The target is the Tyr recombinase domain of the XerD-like tyrosine recombinase from Streptococcus mitis.

Target sequence: AEKKAEKPEILDLDSFWQGSDFPEGRLLALLILEMGLLPSEILALKVADINLDFQVLRIQKASQQRIVTIPTSLLSELEPLMGQTYLFERTGKAYSRQWAFRQLEAFVKEKGFPALSAQALREQFILRQIENKVDLYEIAKKSGLKTVLTLEKYR

Starting minibinder: MEELTAAEREAIARFESDIEDFRFYVAERISSSGDPREASEKIAEAAEKLEEKARAFAAEMRRLRRERQ

All structures and binding outcomes here are computational predictions, and none has been measured.

## Candidate 1

The mutation F24->Y adds a hydroxyl to a ring on the binder's first helix that rests against target V56 and I67. Predicted binding is slightly reduced, so the starting design remains the reference, the best design so far. Y24 keeps I67 but loses V56, perhaps because the hydroxyl shifts the ring.

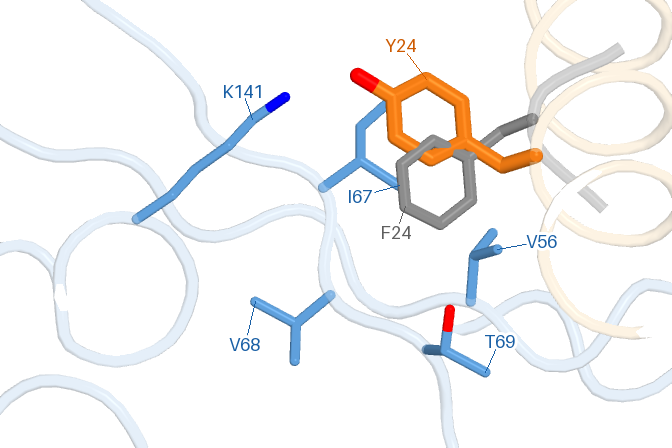
F24->Y, with the old side chain gray, the new one orange, and target V56, I67, V68, T69 and K141 blue. The close-ups each come from a single predicted structure, whose polar contacts are dashed; a bond that most other predictions lack is treated as absent in the text.

## Candidate 2

S17->N/E28->R/E51->A changes a serine hydrogen-bonded to target R58, a glutamate grazing target T69, and a second-helix residue outside the interface. Predicted affinity is about the same, and the reference stays. N17 lies against R58 with a backbone hydrogen bond, and R28 meets T69, without evident net benefit.

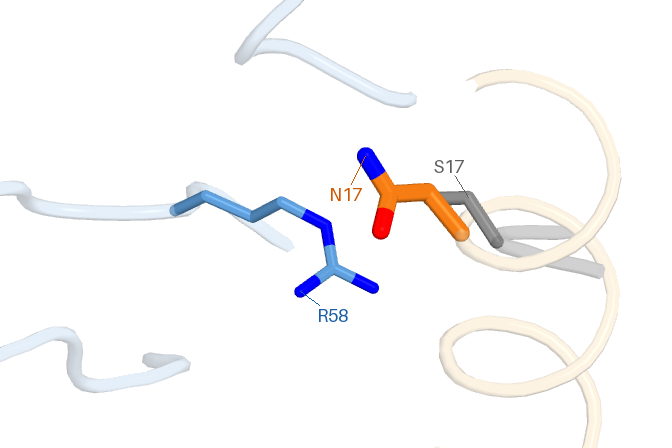
S17->N beside target R58.

## Candidate 3

L50->V shortens a second-helix side chain touching target F54. Predicted binding is essentially unchanged, and the mutation is not kept. Valine still reaches F54, which suggests that either aliphatic residue can serve here.

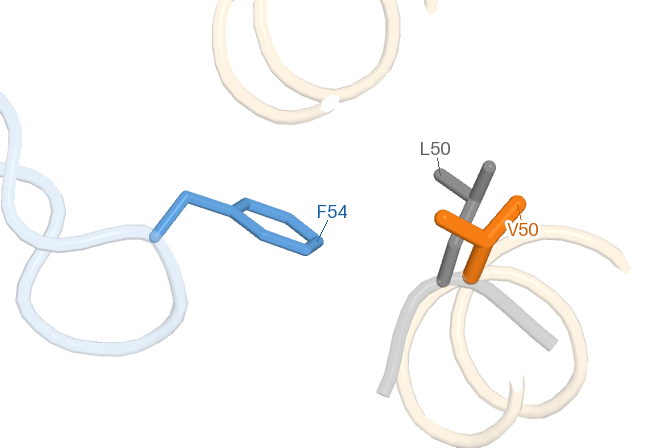
L50->V beside target F54.

## Candidate 4

D21->Y/K49->Y/K53->Q alters both helices. Binder D21 hydrogen-bonds to target N51, forms a salt bridge with R58 and touches F54 and V56. Both lysines contact target D53 and F54, with binder K53 forming a salt bridge to D53.

The candidate is far inferior by the score. Both tyrosines find contacts, but the two salt bridges vanish, Q53 has no steady partner, and binder L50 leaves F54. Lost charge pairing is a plausible cause.

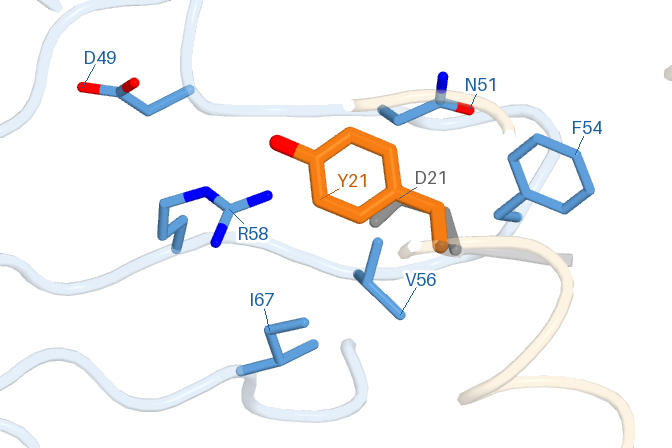
D21->Y among target N51, F54, V56, R58 and I67.

## Candidate 5

S17->D puts a negative charge where serine hydrogen-bonds to target R58. Predicted affinity is slightly lower. D17 gains a salt bridge to R58, so the contacts do not explain the decline. Binder E20 and D21 already pair with that arginine, and another acid may crowd like charges together.

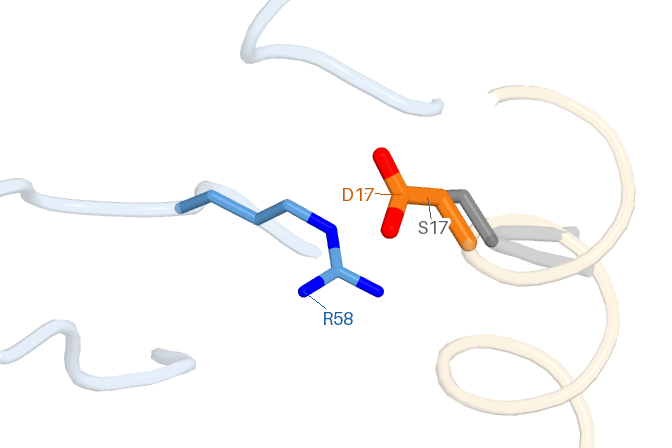
S17->D next to target R58.

## Candidate 6

D21->Y alone replaces the aspartate that links target N51 and R58. By the model, this candidate is less likely to bind. Y21 reaches target I67 and hydrogen-bonds to R58, but the salt bridge and the N51 hydrogen bond disappear, and binder L50 and K53 lose F54. A bulky ring seems a poor substitute for a compact carboxylate.

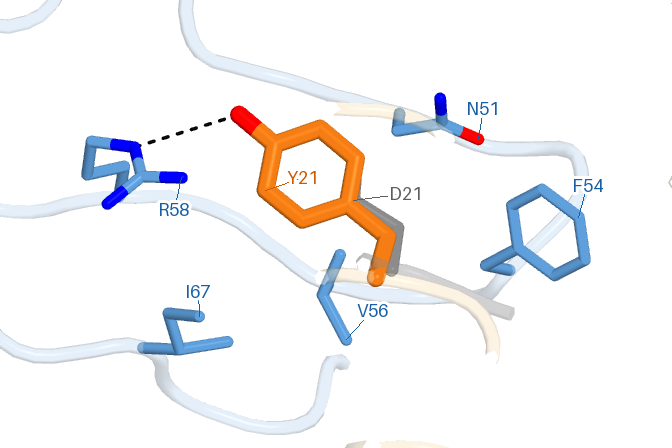
D21->Y with target N51, F54, V56, R58 and I67.

## Candidate 7

S17->W/D18->A/A46->V replaces the hydrogen-bonding partners of target R58 and N51, respectively, and enlarges an alanine facing target F54. Predicted binding is greatly reduced. The model cannot place the binder reliably, so no new contacts can be read. Added bulk, lost hydrogen bonds or both may be responsible.

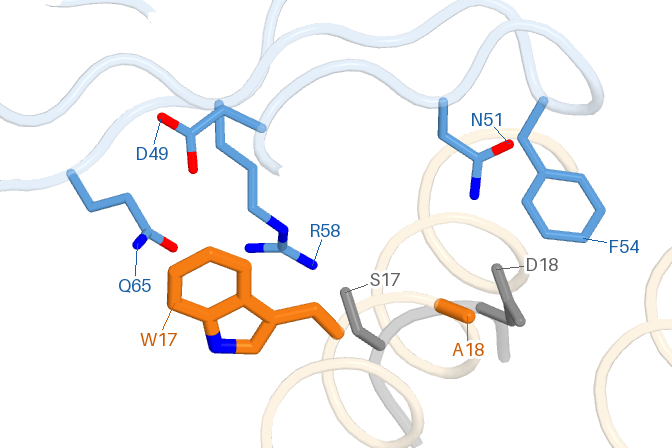
S17->W/D18->A near target D49, N51, F54, R58 and Q65.

## Candidate 8

In D18->N/S33->V/A46->G, the original aspartate hydrogen-bonds to target N51, the loop serine has no steady target contact, and the alanine touches target F54. Predicted affinity is higher, and this candidate becomes the reference.

N18 keeps the N51 bond, V33 stays off the target, G46 only brushes F54, and binder R29 gains a hydrogen bond to target Q55. Shedding a charge while keeping a bond may help on this acidic helix, but no single mutation can be credited.

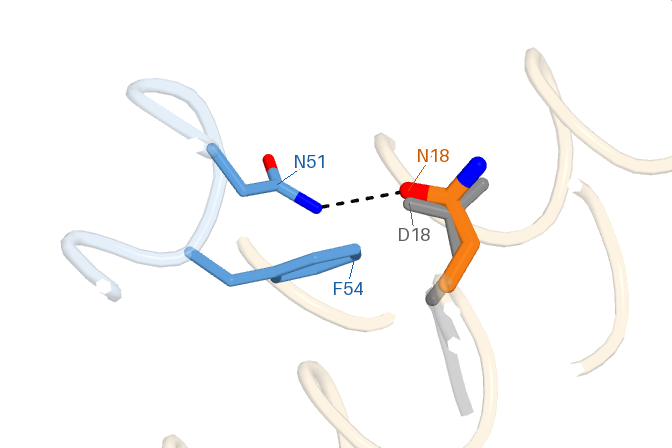
D18->N beside target N51 and F54.

## Candidate 9

S17->N changes a serine that, in the current reference, only grazes target R58. Predicted binding is slightly improved, and the mutation is carried forward. N17 lies against R58 and makes backbone and side-chain hydrogen bonds with it, probably helped by its longer reach. The same mutation brought no net gain in candidate 2, so its small benefit may depend on context.

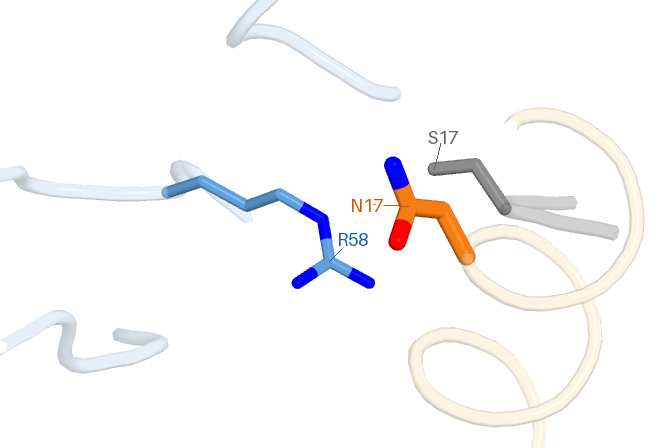
S17->N with target R58.

## Candidate 10

A7->E/D21->S/F24->Y changes an alanine away from the interface, the aspartate joining target N51 and R58, and a ring now touching only target I67. The result is inferior to the reference by the score. S21 touches target F54 and hydrogen-bonds to R58, Y24 meets V56 and I67, and E7 finds no partner. Losing the salt bridge and the N51 bond is the likeliest cost.

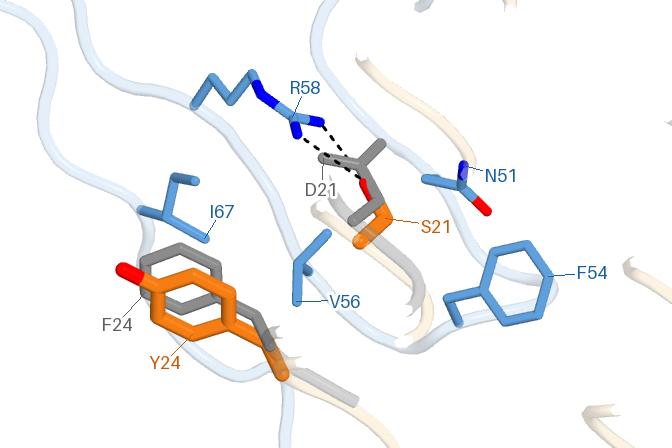
D21->S/F24->Y among target N51, F54, V56, R58 and I67.

## Candidate 11

N17->D/E20->S/D21->S rearranges the binder residues around target R58, where N17 supplies hydrogen bonds and both acids form salt bridges. Predicted affinity is lower. D17 now pairs with R58 and bonds to target N51, while both serines hydrogen-bond to R58. A relocated charge and two hydroxyls apparently cannot replace the original acids.

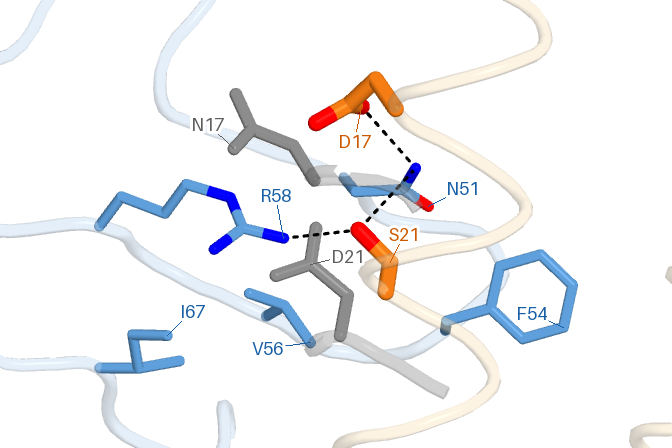
N17->D/D21->S near target N51, F54, V56 and R58.

## Candidate 12

F24->H/A27->G/R29->K lies along the first helix, where F24 touches target I67, A27 has no steady partner, and R29 hydrogen-bonds to target Q55. The candidate is slightly superior by the score and becomes the reference.

H24 contacts V56 and I67 and adds a hydrogen bond to target T69. K29 keeps the Q55 bond, and G27 stays out of contact. A polar ring may suit these strands, where hydrophobic side chains adjoin a threonine, although its effect is not isolated.

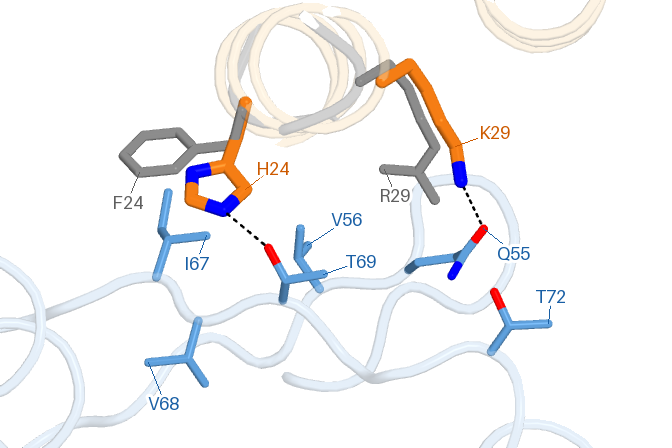
F24->H/R29->K with target Q55, V56, I67 and T69.

## Candidate 13

D21->T/K49->V/K53->W replaces the aspartate bonded to target N51 and R58 and both lysines lying against target D53 and F54. By the model, binding is far less likely. No dependable arrangement of the complex emerges. As in candidate 4, removing complementary charges from both helices may be the cause.

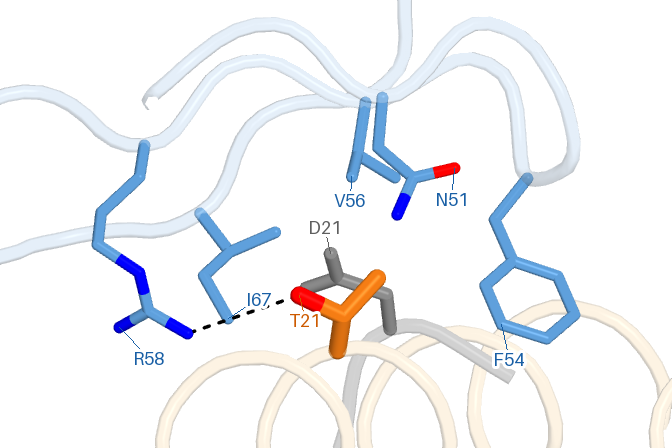
D21->T near target N51, F54, V56, R58 and I67.

## Candidate 14

D21->S/H24->Y/K29->R alters the aspartate paired with target R58, the histidine bonded to target T69 and the lysine bonded to target Q55. Predicted binding is reduced. R29 preserves the Q55 bond, but Y24 keeps only I67, and S21 gives up N51, V56 and the salt bridge. The pattern shared with candidates 10 and 11 points toward position 21.

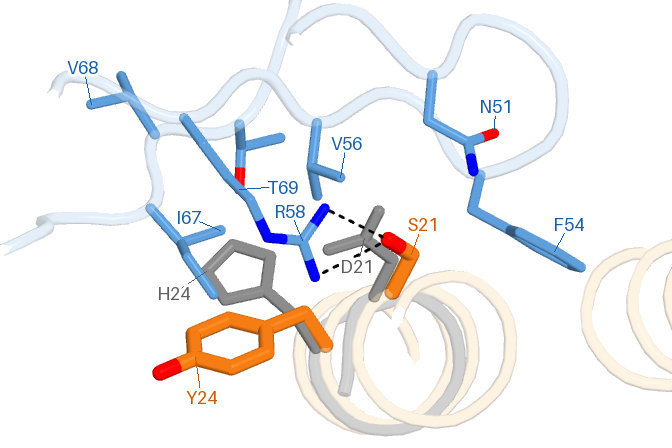
D21->S/H24->Y among target N51, F54, V56, R58, I67 and T69.

## Candidate 15

S32->T adds a methyl group at the end of the first helix, where serine makes no steady target contact. The candidate is about level by the score, and the reference stands. T32 also stays clear of the target, which probably explains the indifference.

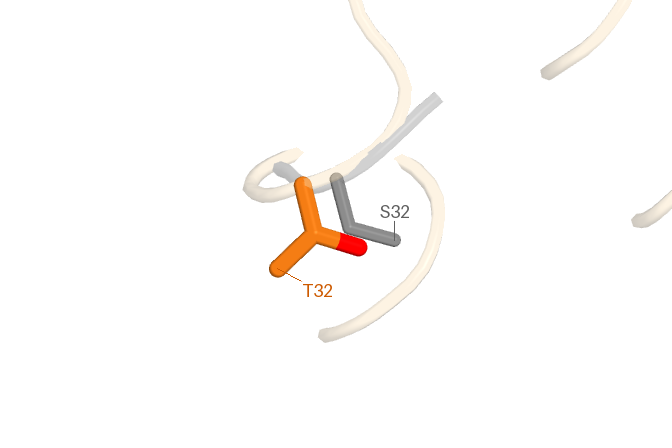
S32->T, with no target residue near enough to draw.

## Candidate 16

N17->S/D21->K/H24->S changes two partners of target R58 and the ring contacting target V56, I67 and T69. Predicted affinity is much lower. The binder's placement is too uncertain to assign contacts. Lysine would be expected to repel R58, and the smaller serines may also cost packing.

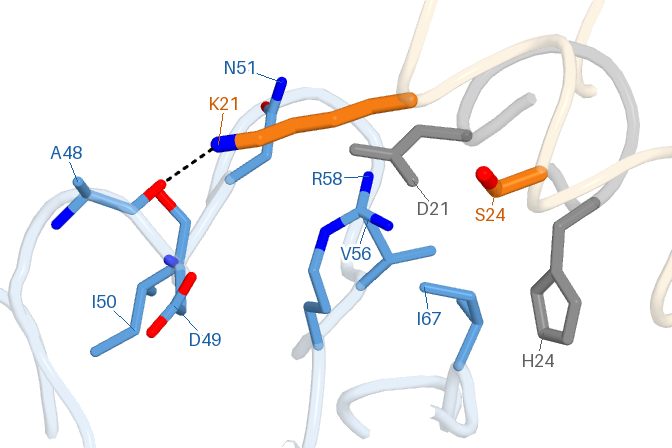
D21->K/H24->S near target N51, V56, R58 and I67.

## Candidate 17

I19->V/H24->Y/E51->A changes two binder residues without steady target contacts, plus the histidine on target V56, I67 and T69. Predicted binding is roughly unchanged, and the reference is retained. Y24 touches only I67, while V19 and A51 remain outside the interface. The lost contacts carry no evident penalty, which cautions against treating the T69 bond as essential.

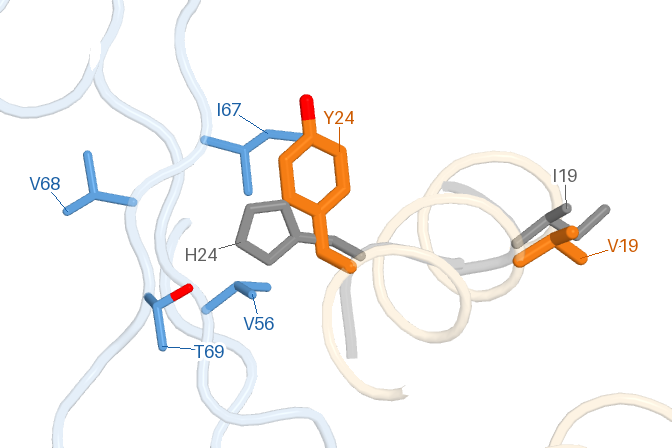
I19->V/H24->Y with target V56, I67, V68 and T69.

## Candidate 18

D21->S alone removes the carboxylate that engages target N51 and R58 beside F54 and V56. The model rates this candidate less likely to bind, and it is set aside. Serine touches F54 and hydrogen-bonds to R58 but loses N51, V56 and the salt bridge, and binder K29 releases target Q55. This mutation could therefore account for the declines in candidates 10, 11 and 14.

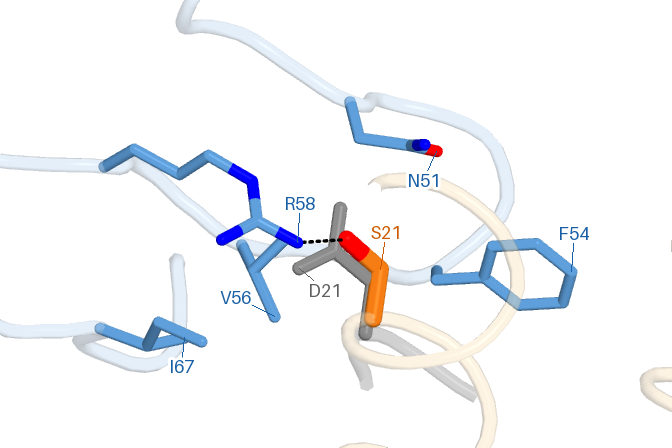
D21->S among target N51, F54, V56, R58 and I67.

## What the target wants

The best design overall is candidate 12, whose predicted affinity is far higher than the starting design's and whose interface is modelled with confidence. It carries S17->N/D18->N/F24->H/A27->G/R29->K/S33->V/A46->G, accumulated through candidates 8, 9 and 12.

Final sequence: MEELTAAEREAIARFENNIEDFRHYVGEKISSVGDPREASEKIAEGAEKLEEKARAFAAEMRRLRRERQ

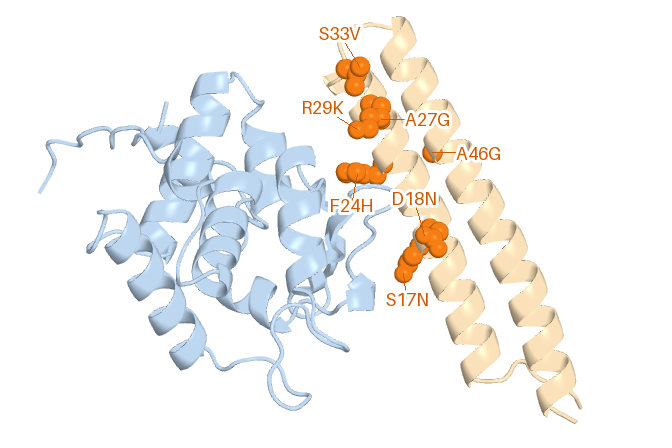
The final complex, with the target pale blue, the binder pale orange and side chains that differ from the start as orange spheres.

The predictions most clearly favor aspartate at binder position 21, where it bonds to target N51 and joins binder E20 in pairing with target R58. Nearby they favor neutral hydrogen-bonding residues: asparagine at 17 by a small margin, and asparagine at 18 as part of a combination. Position 24 suits a ring against target I67, with histidine also reaching V56 and T69, while either lysine or arginine at 29 can bond to target Q55.

Target F54 is surrounded by binder F22, Y25, K49, L50 and K53, with valine tolerated at 50 and the lysines also meeting target D53. The predictions support keeping those lysines, although they are only ever mutated together with D21. They disfavor replacing D21, adding an acid at 17, or combining bulk at 17 and 46 with loss of the hydrogen bond at 18.